Mutations at the interface of a nanobody with UPF0235 protein A11Q_525

The target is UPF0235 protein A11Q_525 from Pseudobdellovibrionaceae.

Target sequence: MKLKVLIQPNAKKSEAIGLHDGAVKIKIKAPPVDGAANEALIAFISKTLSIPKKNVTILHGHTGRNKLLEIDYDANVDDVIRLLCQDR

Starting nanobody, numbered sequentially along the chain: QVQLVESGGGLVQPGGSLRLSCAASGFTISTAVMGWYRQAPGKQRELVARFTDNGDITYADSVKGRFTISGDNAKNTVYLQMNSLKPEDTAVYYCNAAAPVPGRPSRRRLYWGQGTQVTVSS

Folding the sequences together gives this model.
């Protein structure tokens, strides 16, 4: 499945905080450097969905805050958003 | 085929207790992420409680200290003990499972139960 995300680096903890304009807004506990934020994003998705990190791929937006993810997970996007956003 | 069957809902007065059950078939609950969600009329479905196959547990802030999720692997059943019930807890409660896909054990598939109504009213 494909998921649009908007990341906010420099957070105290990683958490999904809601949907904004078709993208899941995610705070990331990492500095705003591309490698660190991307690794923290992959780790957050992997942990929250209980899937291996290899099942989470950044397709687009490696250097930007708007990213498109490919997630190897058999669910519709609305259910995945529900799973990600339960930690308010 | 995978099935999730909820039971134990009903009408209860404020301050009362209920225990919901979710009987699972077609997979083993110890291999899955199991959870309870609820949906009140006119609202989105929201997480209540969830536990992973590695034992991590998450509760919604609104139910912490009042609700307890647990599992019985021998009965392949997940429970939600609901104490100190409030009118705000009125909703349809859904069992949810993210179970391993046969032939692709690192991939998960989501399943939902039919829901059980909980009504908290005087």
């Amino acid at each position: 499945m494909k998921l649009k995300v908007l990341i906010q680096p420099n957070a105290k903890k990683s958490e999904a905080i809601g949907l904004h304009d078709g993208a899941v807004k995610i705070k990331i506990k990492a500095p705003p450097v591309d490698g660190a934020a991307n690794e923290a994003l992959i780790a957050f998705i992997s942990k929250t969905l209980s899937i291996p990190k290899k099942n989470v791929t950044i397709l687009h937006g490696h250097t930007g805050r708007n990213k498109l993810l490919e997630i190897d997970y058999d669910a519709n996007v609305d259910d995945v958003i529900r799973l990600l956003c339960q930690d308010r | 085929q995978v099935q999730l069957v909820e039971s134990g809902g009903g009408l209860v007065q404020p301050g009362g207790s209920l225990r919901l059950s979710c009987a699972a078939s077609g997979f083993t609950i110890s291999t899955a992420v199991m959870g309870w969600y609820r949906q009140a009329p006119g609202k989105q479905r929201e997480l209540v409680a969830r536990f992973t196959d590695n034992g991590d547990i998450t509760y919604a802030d609104s139910v912490k200290g009042r609700f307890t999720i647990s599992g019985d692997n021998a009965k392949n059943t997940v429970y939600l003990q609901m104490n100190s019930l409030k009118p705000e807890d009125t909703a349809v409660y859904y069992c949810n499972a993210a179970a391993p896909v046969p032939g692709r054990p690192s991939r998960r598939r989501l399943y939902w139960g039919q829901g059980t109504q909980v009504t908290v009213s005087s």

All structures and effects described here are predictions from models, and none has been checked by experiment.

(1) The first variant combines T58→V, R104→Q and R109→K, and is predicted to destabilize the complex. In the starting nanobody, CDR3 residues R104 and R109 form salt bridges with target D72 and D74, while T58 in CDR2 makes no lasting contact. Glutamine removes a charge and lysine shortens the reach of another. The variant cannot be placed reliably on the target, and no single mutation can be blamed.

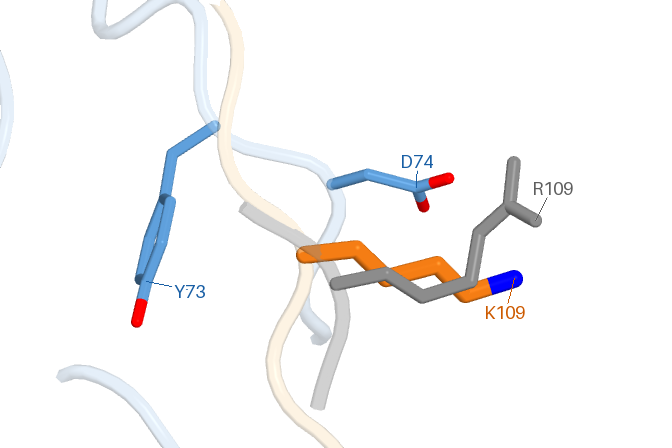
R109→K beside target Y73 and D74, with the old side chain in gray, the new one in orange and target residues in blue. Throughout, dashed lines are the polar contacts of just the one model drawn; the text goes by what most predictions agree on, which may be fewer bonds.

(2) Together, R50→G, R109→S and L110→F are disfavored by the calculation. Originally, R50 in CDR2 hydrogen-bonds to the backbone of target T48, and L110 in CDR3 rests against target Y73, A75, D79 and L83. The variant removes two arginines and enlarges the leucine at once, leaving its binding mode uncertain.

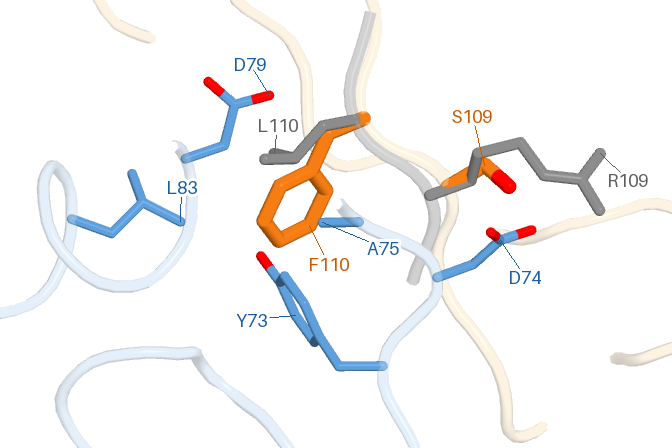
L110→F and R109→S overlaid on the earlier pose, with target Y73, D74, A75, D79 and L83.

(3) On its own, R109→N is predicted to destabilize the complex. Arginine lies along target D74 and pairs with its carboxylate, whereas asparagine is short and neutral. No dependable pose emerges, which suggests that the salt bridge helps anchor CDR3.

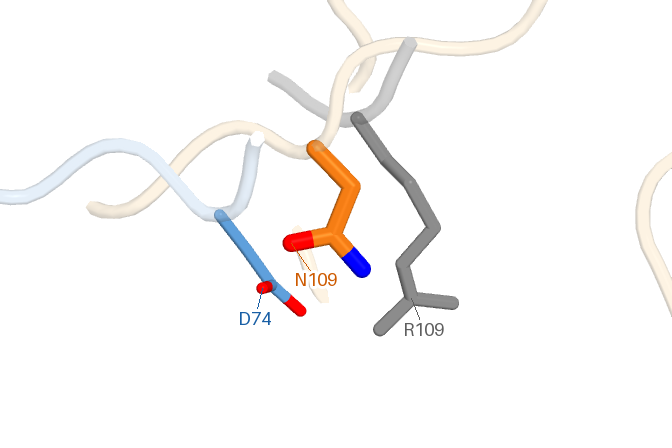
R109→N next to target D74.

(4) The calculation also disfavors L110→N. Leucine covers the patch around target A75 and L83 while its backbone hydrogen-bonds to that of target D74. Asparagine is similar in size but polar, so it probably suits this partly hydrophobic surface poorly. Its contacts remain unresolved.

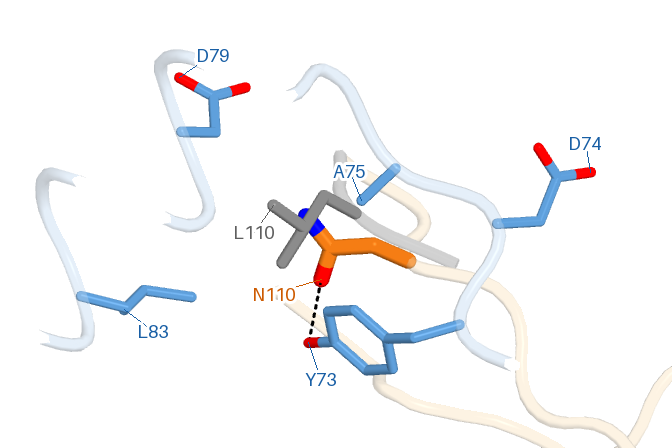
L110→N among target Y73, D74, A75, D79 and L83.

(5) R108→A, in CDR3, is predicted to be destabilizing. The arginine lies across target I51 and Y73, hydrogen-bonds to the backbone of target S50, and pairs its own backbone with target D74. Alanine could keep only the last of these, so the long side chain appears to matter. The variant's position on the target is ill defined.

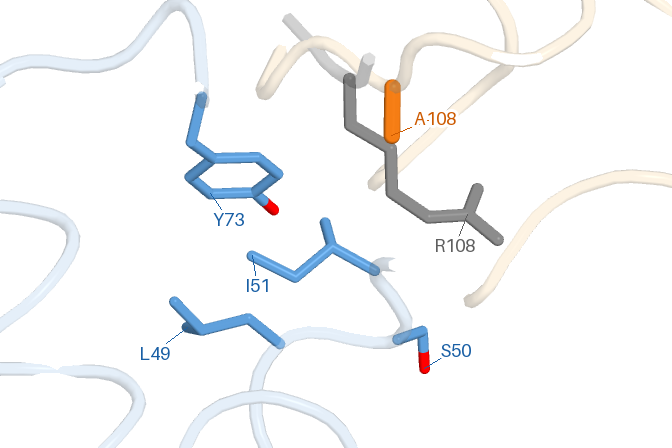
R108→A near target L49, S50, I51 and Y73.

(6) The CDR3 pair A98→V and S106→G is disfavored and yields no trustworthy pose. In the current lead, still the starting design, A98 grazes target Y73, while S106 leans on target P52 and hydrogen-bonds through its backbone to target N55. Valine might crowd the tyrosine, or glycine might loosen the loop; this variant cannot distinguish the two.

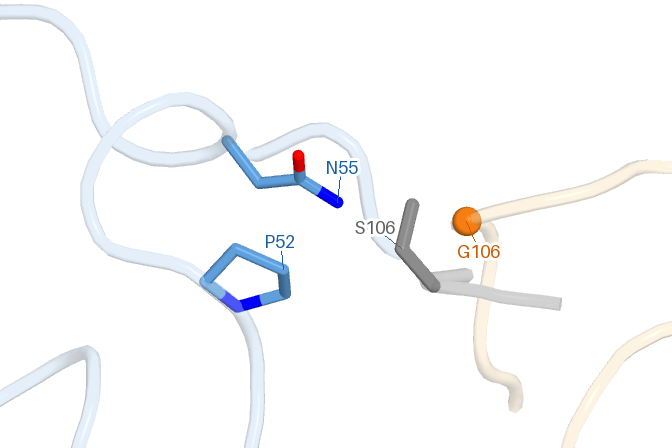
S106→G beside target P52 and N55.

(7) N54→L leaves the predicted stability essentially unchanged. Neither side chain at this CDR2 position engages the target steadily. Framework W112 gains a contact with target R82, without evident benefit, and the mutation is not retained.

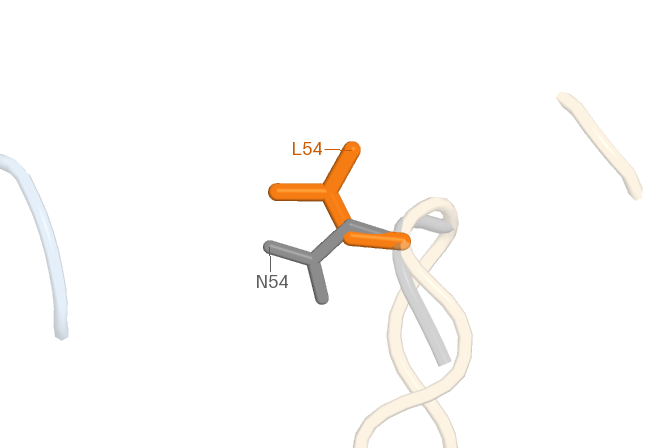
N54→L, with no target residue close enough to be drawn.

(8) Introducing D53→P with R107→S is predicted to stabilize the complex, and this variant becomes the current lead. In CDR3, R107 lies against target D72 and D74 and forms a salt bridge with D72. Serine instead hydrogen-bonds to both the side chain and the backbone of D72, perhaps allowing a closer fit. Position 53 in CDR2 makes no steady contact either way, but proline could stiffen its loop, so the credit cannot be assigned.

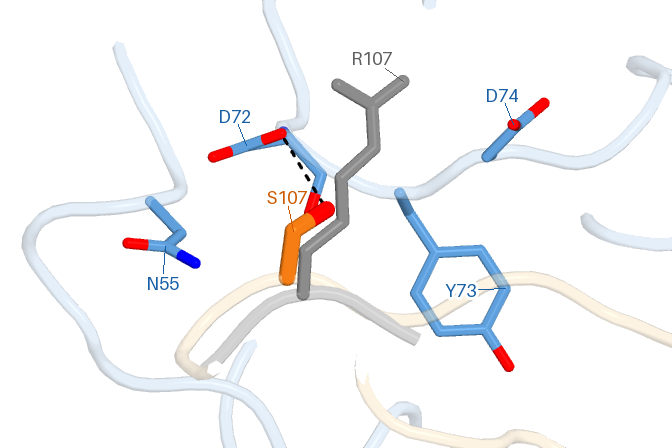
R107→S with target N55, D72, Y73 and D74.

(9) L110→F, now tested alone, is disfavored by the calculation. Leucine still sits against target A75, D79 and L83, whereas the variant has no well-defined placement. Phenylalanine is hydrophobic too, but its broad, rigid ring may not fit this space.

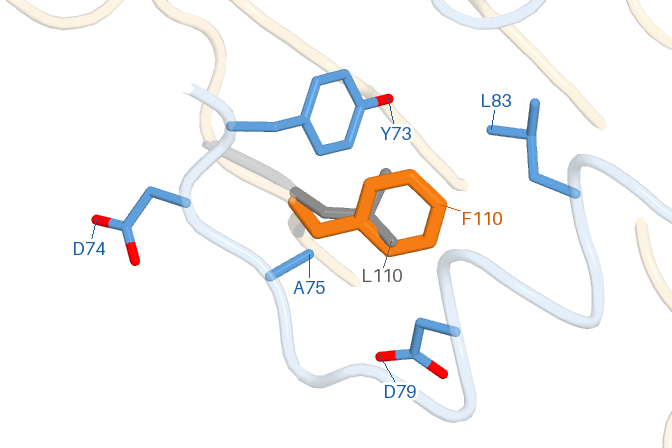
L110→F facing target Y73, D74, A75, D79 and L83.

(10) Combining R104→G with L110→I is predicted to destabilize the complex. Glycine cannot reproduce the salt bridge from R104 to target D72. Isoleucine branches nearer the main chain than leucine and might disturb the backbone pairing with target D74. With the pose unresolved, either could be responsible.

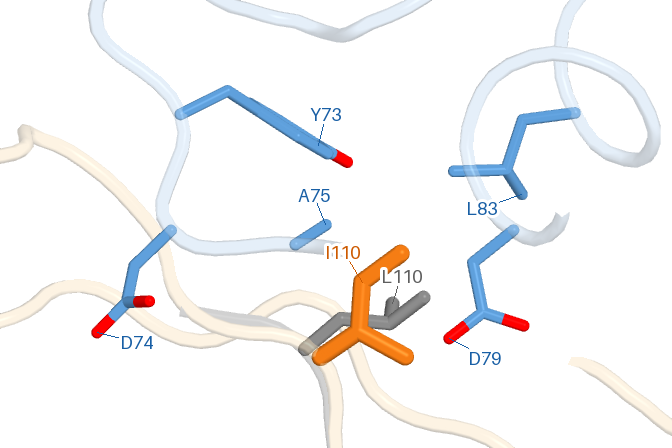
L110→I with target Y73, D74, A75, D79 and L83.

(11) The calculation is indifferent to D56→E. Aspartate at this CDR2 position has no persistent partner, and the longer glutamate only just reaches target K47. The charges are complementary, but the contact seems too marginal to matter, and the current lead stands.

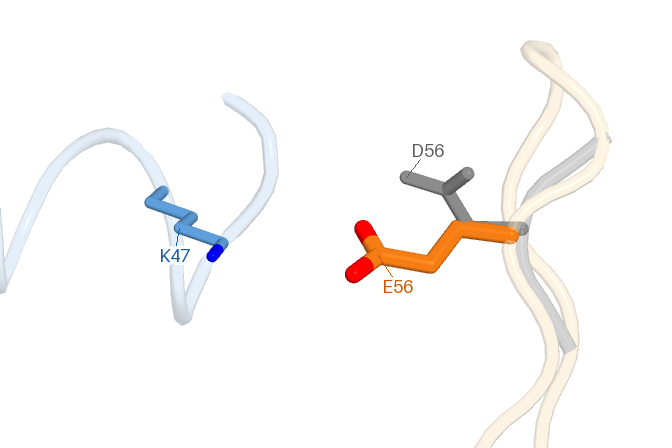
D56→E near target K47.

(12) R50→Q is disfavored. Arginine donates a hydrogen bond to the backbone of target T48. Glutamine is also a donor, yet the variant finds no reliable binding mode, suggesting that the length or charge of arginine is important here.

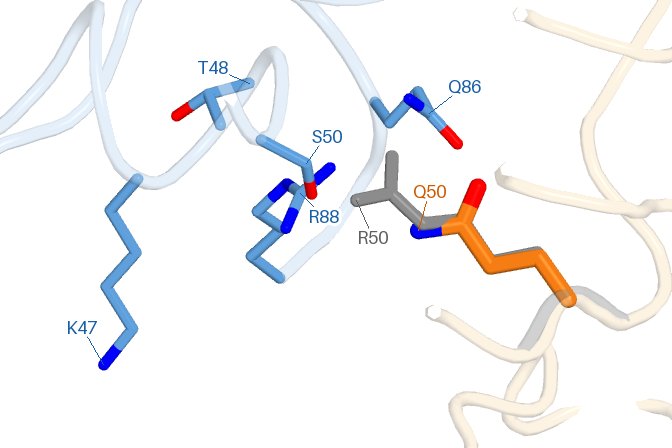
R50→Q superimposed on the earlier pose, with target K47, T48, S50, Q86 and R88.

(13) R50→S with S107→K is predicted to destabilize the complex severely. Serine is probably too short to span the gap from position 50 to target T48, and lysine replaces the hydroxyl that bonds to target D72. The new contacts are uncertain, but the result is consistent with the previous loss of R50.

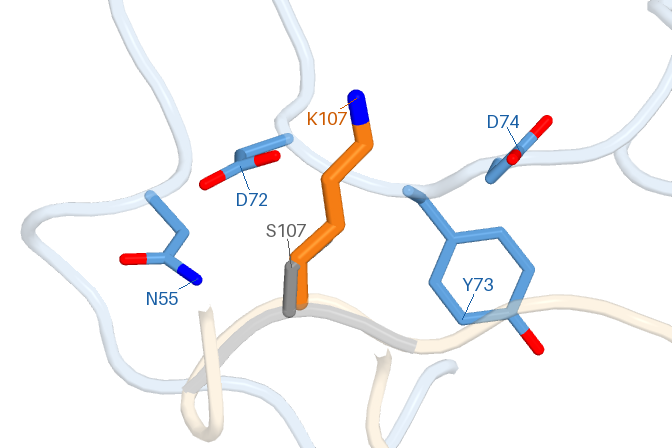
S107→K superimposed on the earlier pose, with target N55, D72, Y73 and D74.

(14) The calculation favors A98→G, which joins the current lead. Alanine and glycine both merely brush target Y73, so the contacts do not explain the gain. Removing the methyl group may give the base of CDR3 more room or freedom.

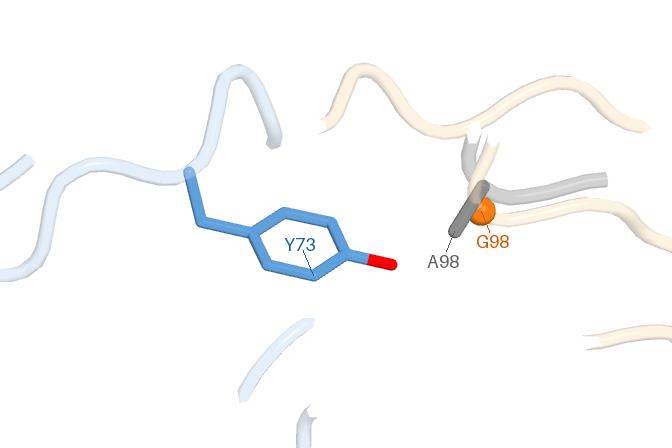
A98→G beside target Y73.

(15) S106→G, this time alone, is predicted to stabilize the complex and is carried forward. The serine's contacts with target P52 and N55 give way to glancing ones with target I51, P52, N55 and D72. Binder S107 loses its bond to the D72 side chain, while R108 gains a backbone hydrogen bond with the D72 main chain. Glycine plausibly lets the loop settle into this pairing. The result casts suspicion on A98→V in variant 6, although the background differs.

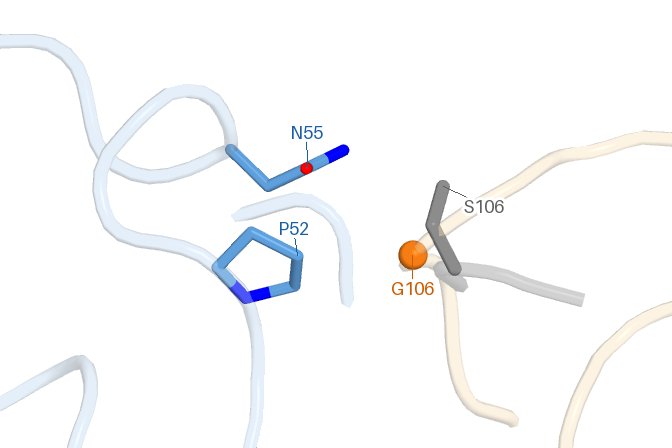
S106→G next to target P52 and N55.

(16) The combination of D56→E, A99→V and R104→K is favored, and all three enter the current lead. E56 again only skims target K47. CDR3 positions 99 and 104 have no steady contacts before or after, as R104 no longer pairs with target D72. The contacts leave the gain unexplained, though the neutrality of D56→E in variant 11 hints at an indirect effect within CDR3.

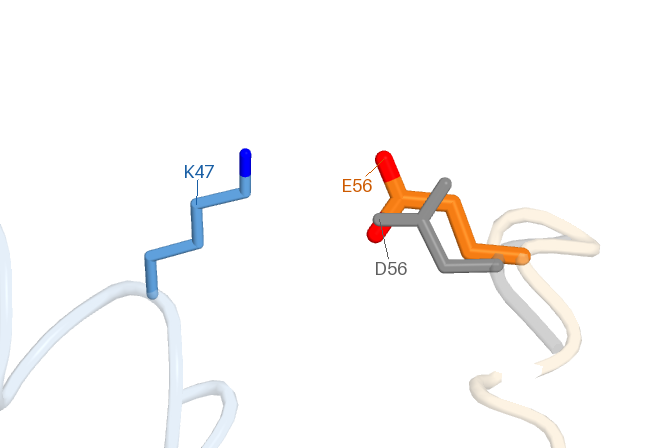
D56→E alongside target K47.

(17) T58→D with G106→L is strongly disfavored by the calculation, and no credible pose remains. T58 has no regular partner on the target, whereas G106 passes close to target P52 and N55. Leucine could crowd that approach or restrict the backbone, but an effect of the added negative charge cannot be excluded.

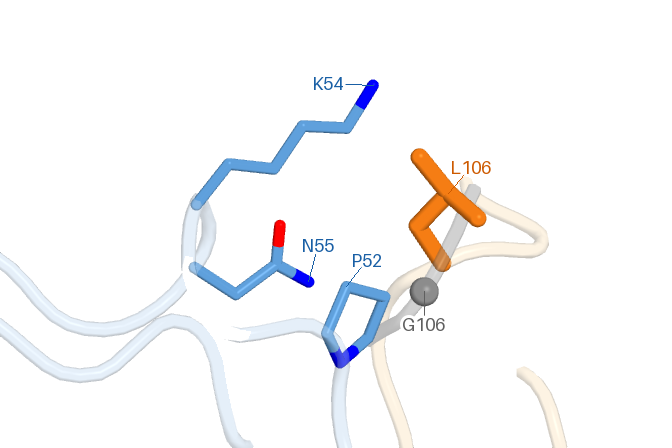
G106→L near target P52, K54 and N55.

(18) S107→K has no appreciable effect on predicted stability and is not adopted. Both residues rest against target D72, and lysine forms no salt bridge with it. This tolerance points to R50→S as the likelier problem in variant 13, though the loop has since changed.

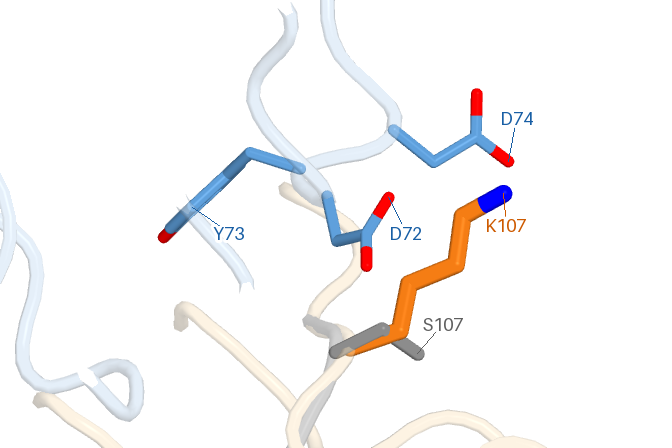
S107→K with target D72, Y73 and D74.

The best design overall is variant 16, which the calculation favors over the starting nanobody by a wide margin and places on the target with confidence. It carries D53→P, D56→E, A98→G, A99→V, R104→K, S106→G and R107→S.

Final sequence: QVQLVESGGGLVQPGGSLRLSCAASGFTISTAVMGWYRQAPGKQRELVARFTPNGEITYADSVKGRFTISGDNAKNTVYLQMNSLKPEDTAVYYCNAGVPVPGKPGSRRLYWGQGTQVTVSS

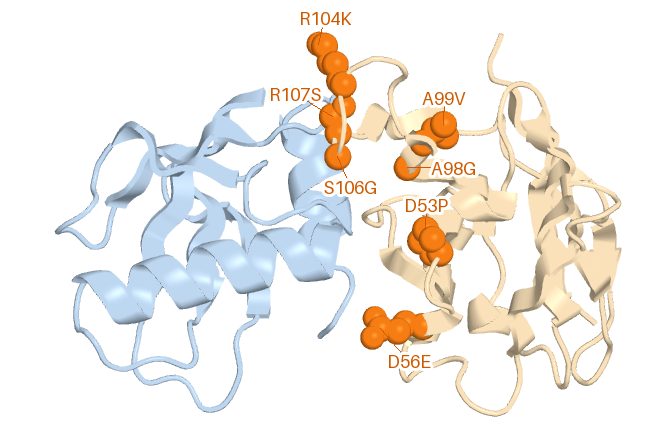
The final complex, with the target in pale blue, the nanobody in pale orange and side chains that differ from the start as orange spheres.

Against this target, the predictions favor a CDR3 whose backbone pairs with the loop at target D72 and D74, through binder positions 108 and 110. The interface rests on arginine at 108 to span target S50, I51 and Y73, arginine at 109 to pair with target D74, and leucine at 110 to cover target A75, D79 and L83. Arginine is also preferred at binder position 50, although in the final model it hydrogen-bonds to target Q86 rather than T48. The framework extends the interface: Y37 and R45 meet target R82, the latter despite their like charges, W112 hydrogen-bonds to target D79, and L47 and D61 touch target Q86 and R88.

Around these anchors, the predictions favor glycine at binder positions 98 and 106, and accept serine or lysine at 107. They argue against shortening the arginines at 50, 108 and 109, against asparagine or phenylalanine at 110 and, less certainly, against bulk at 98 or 106. The predicted gains come from adjusting the loops while those anchors stay in place.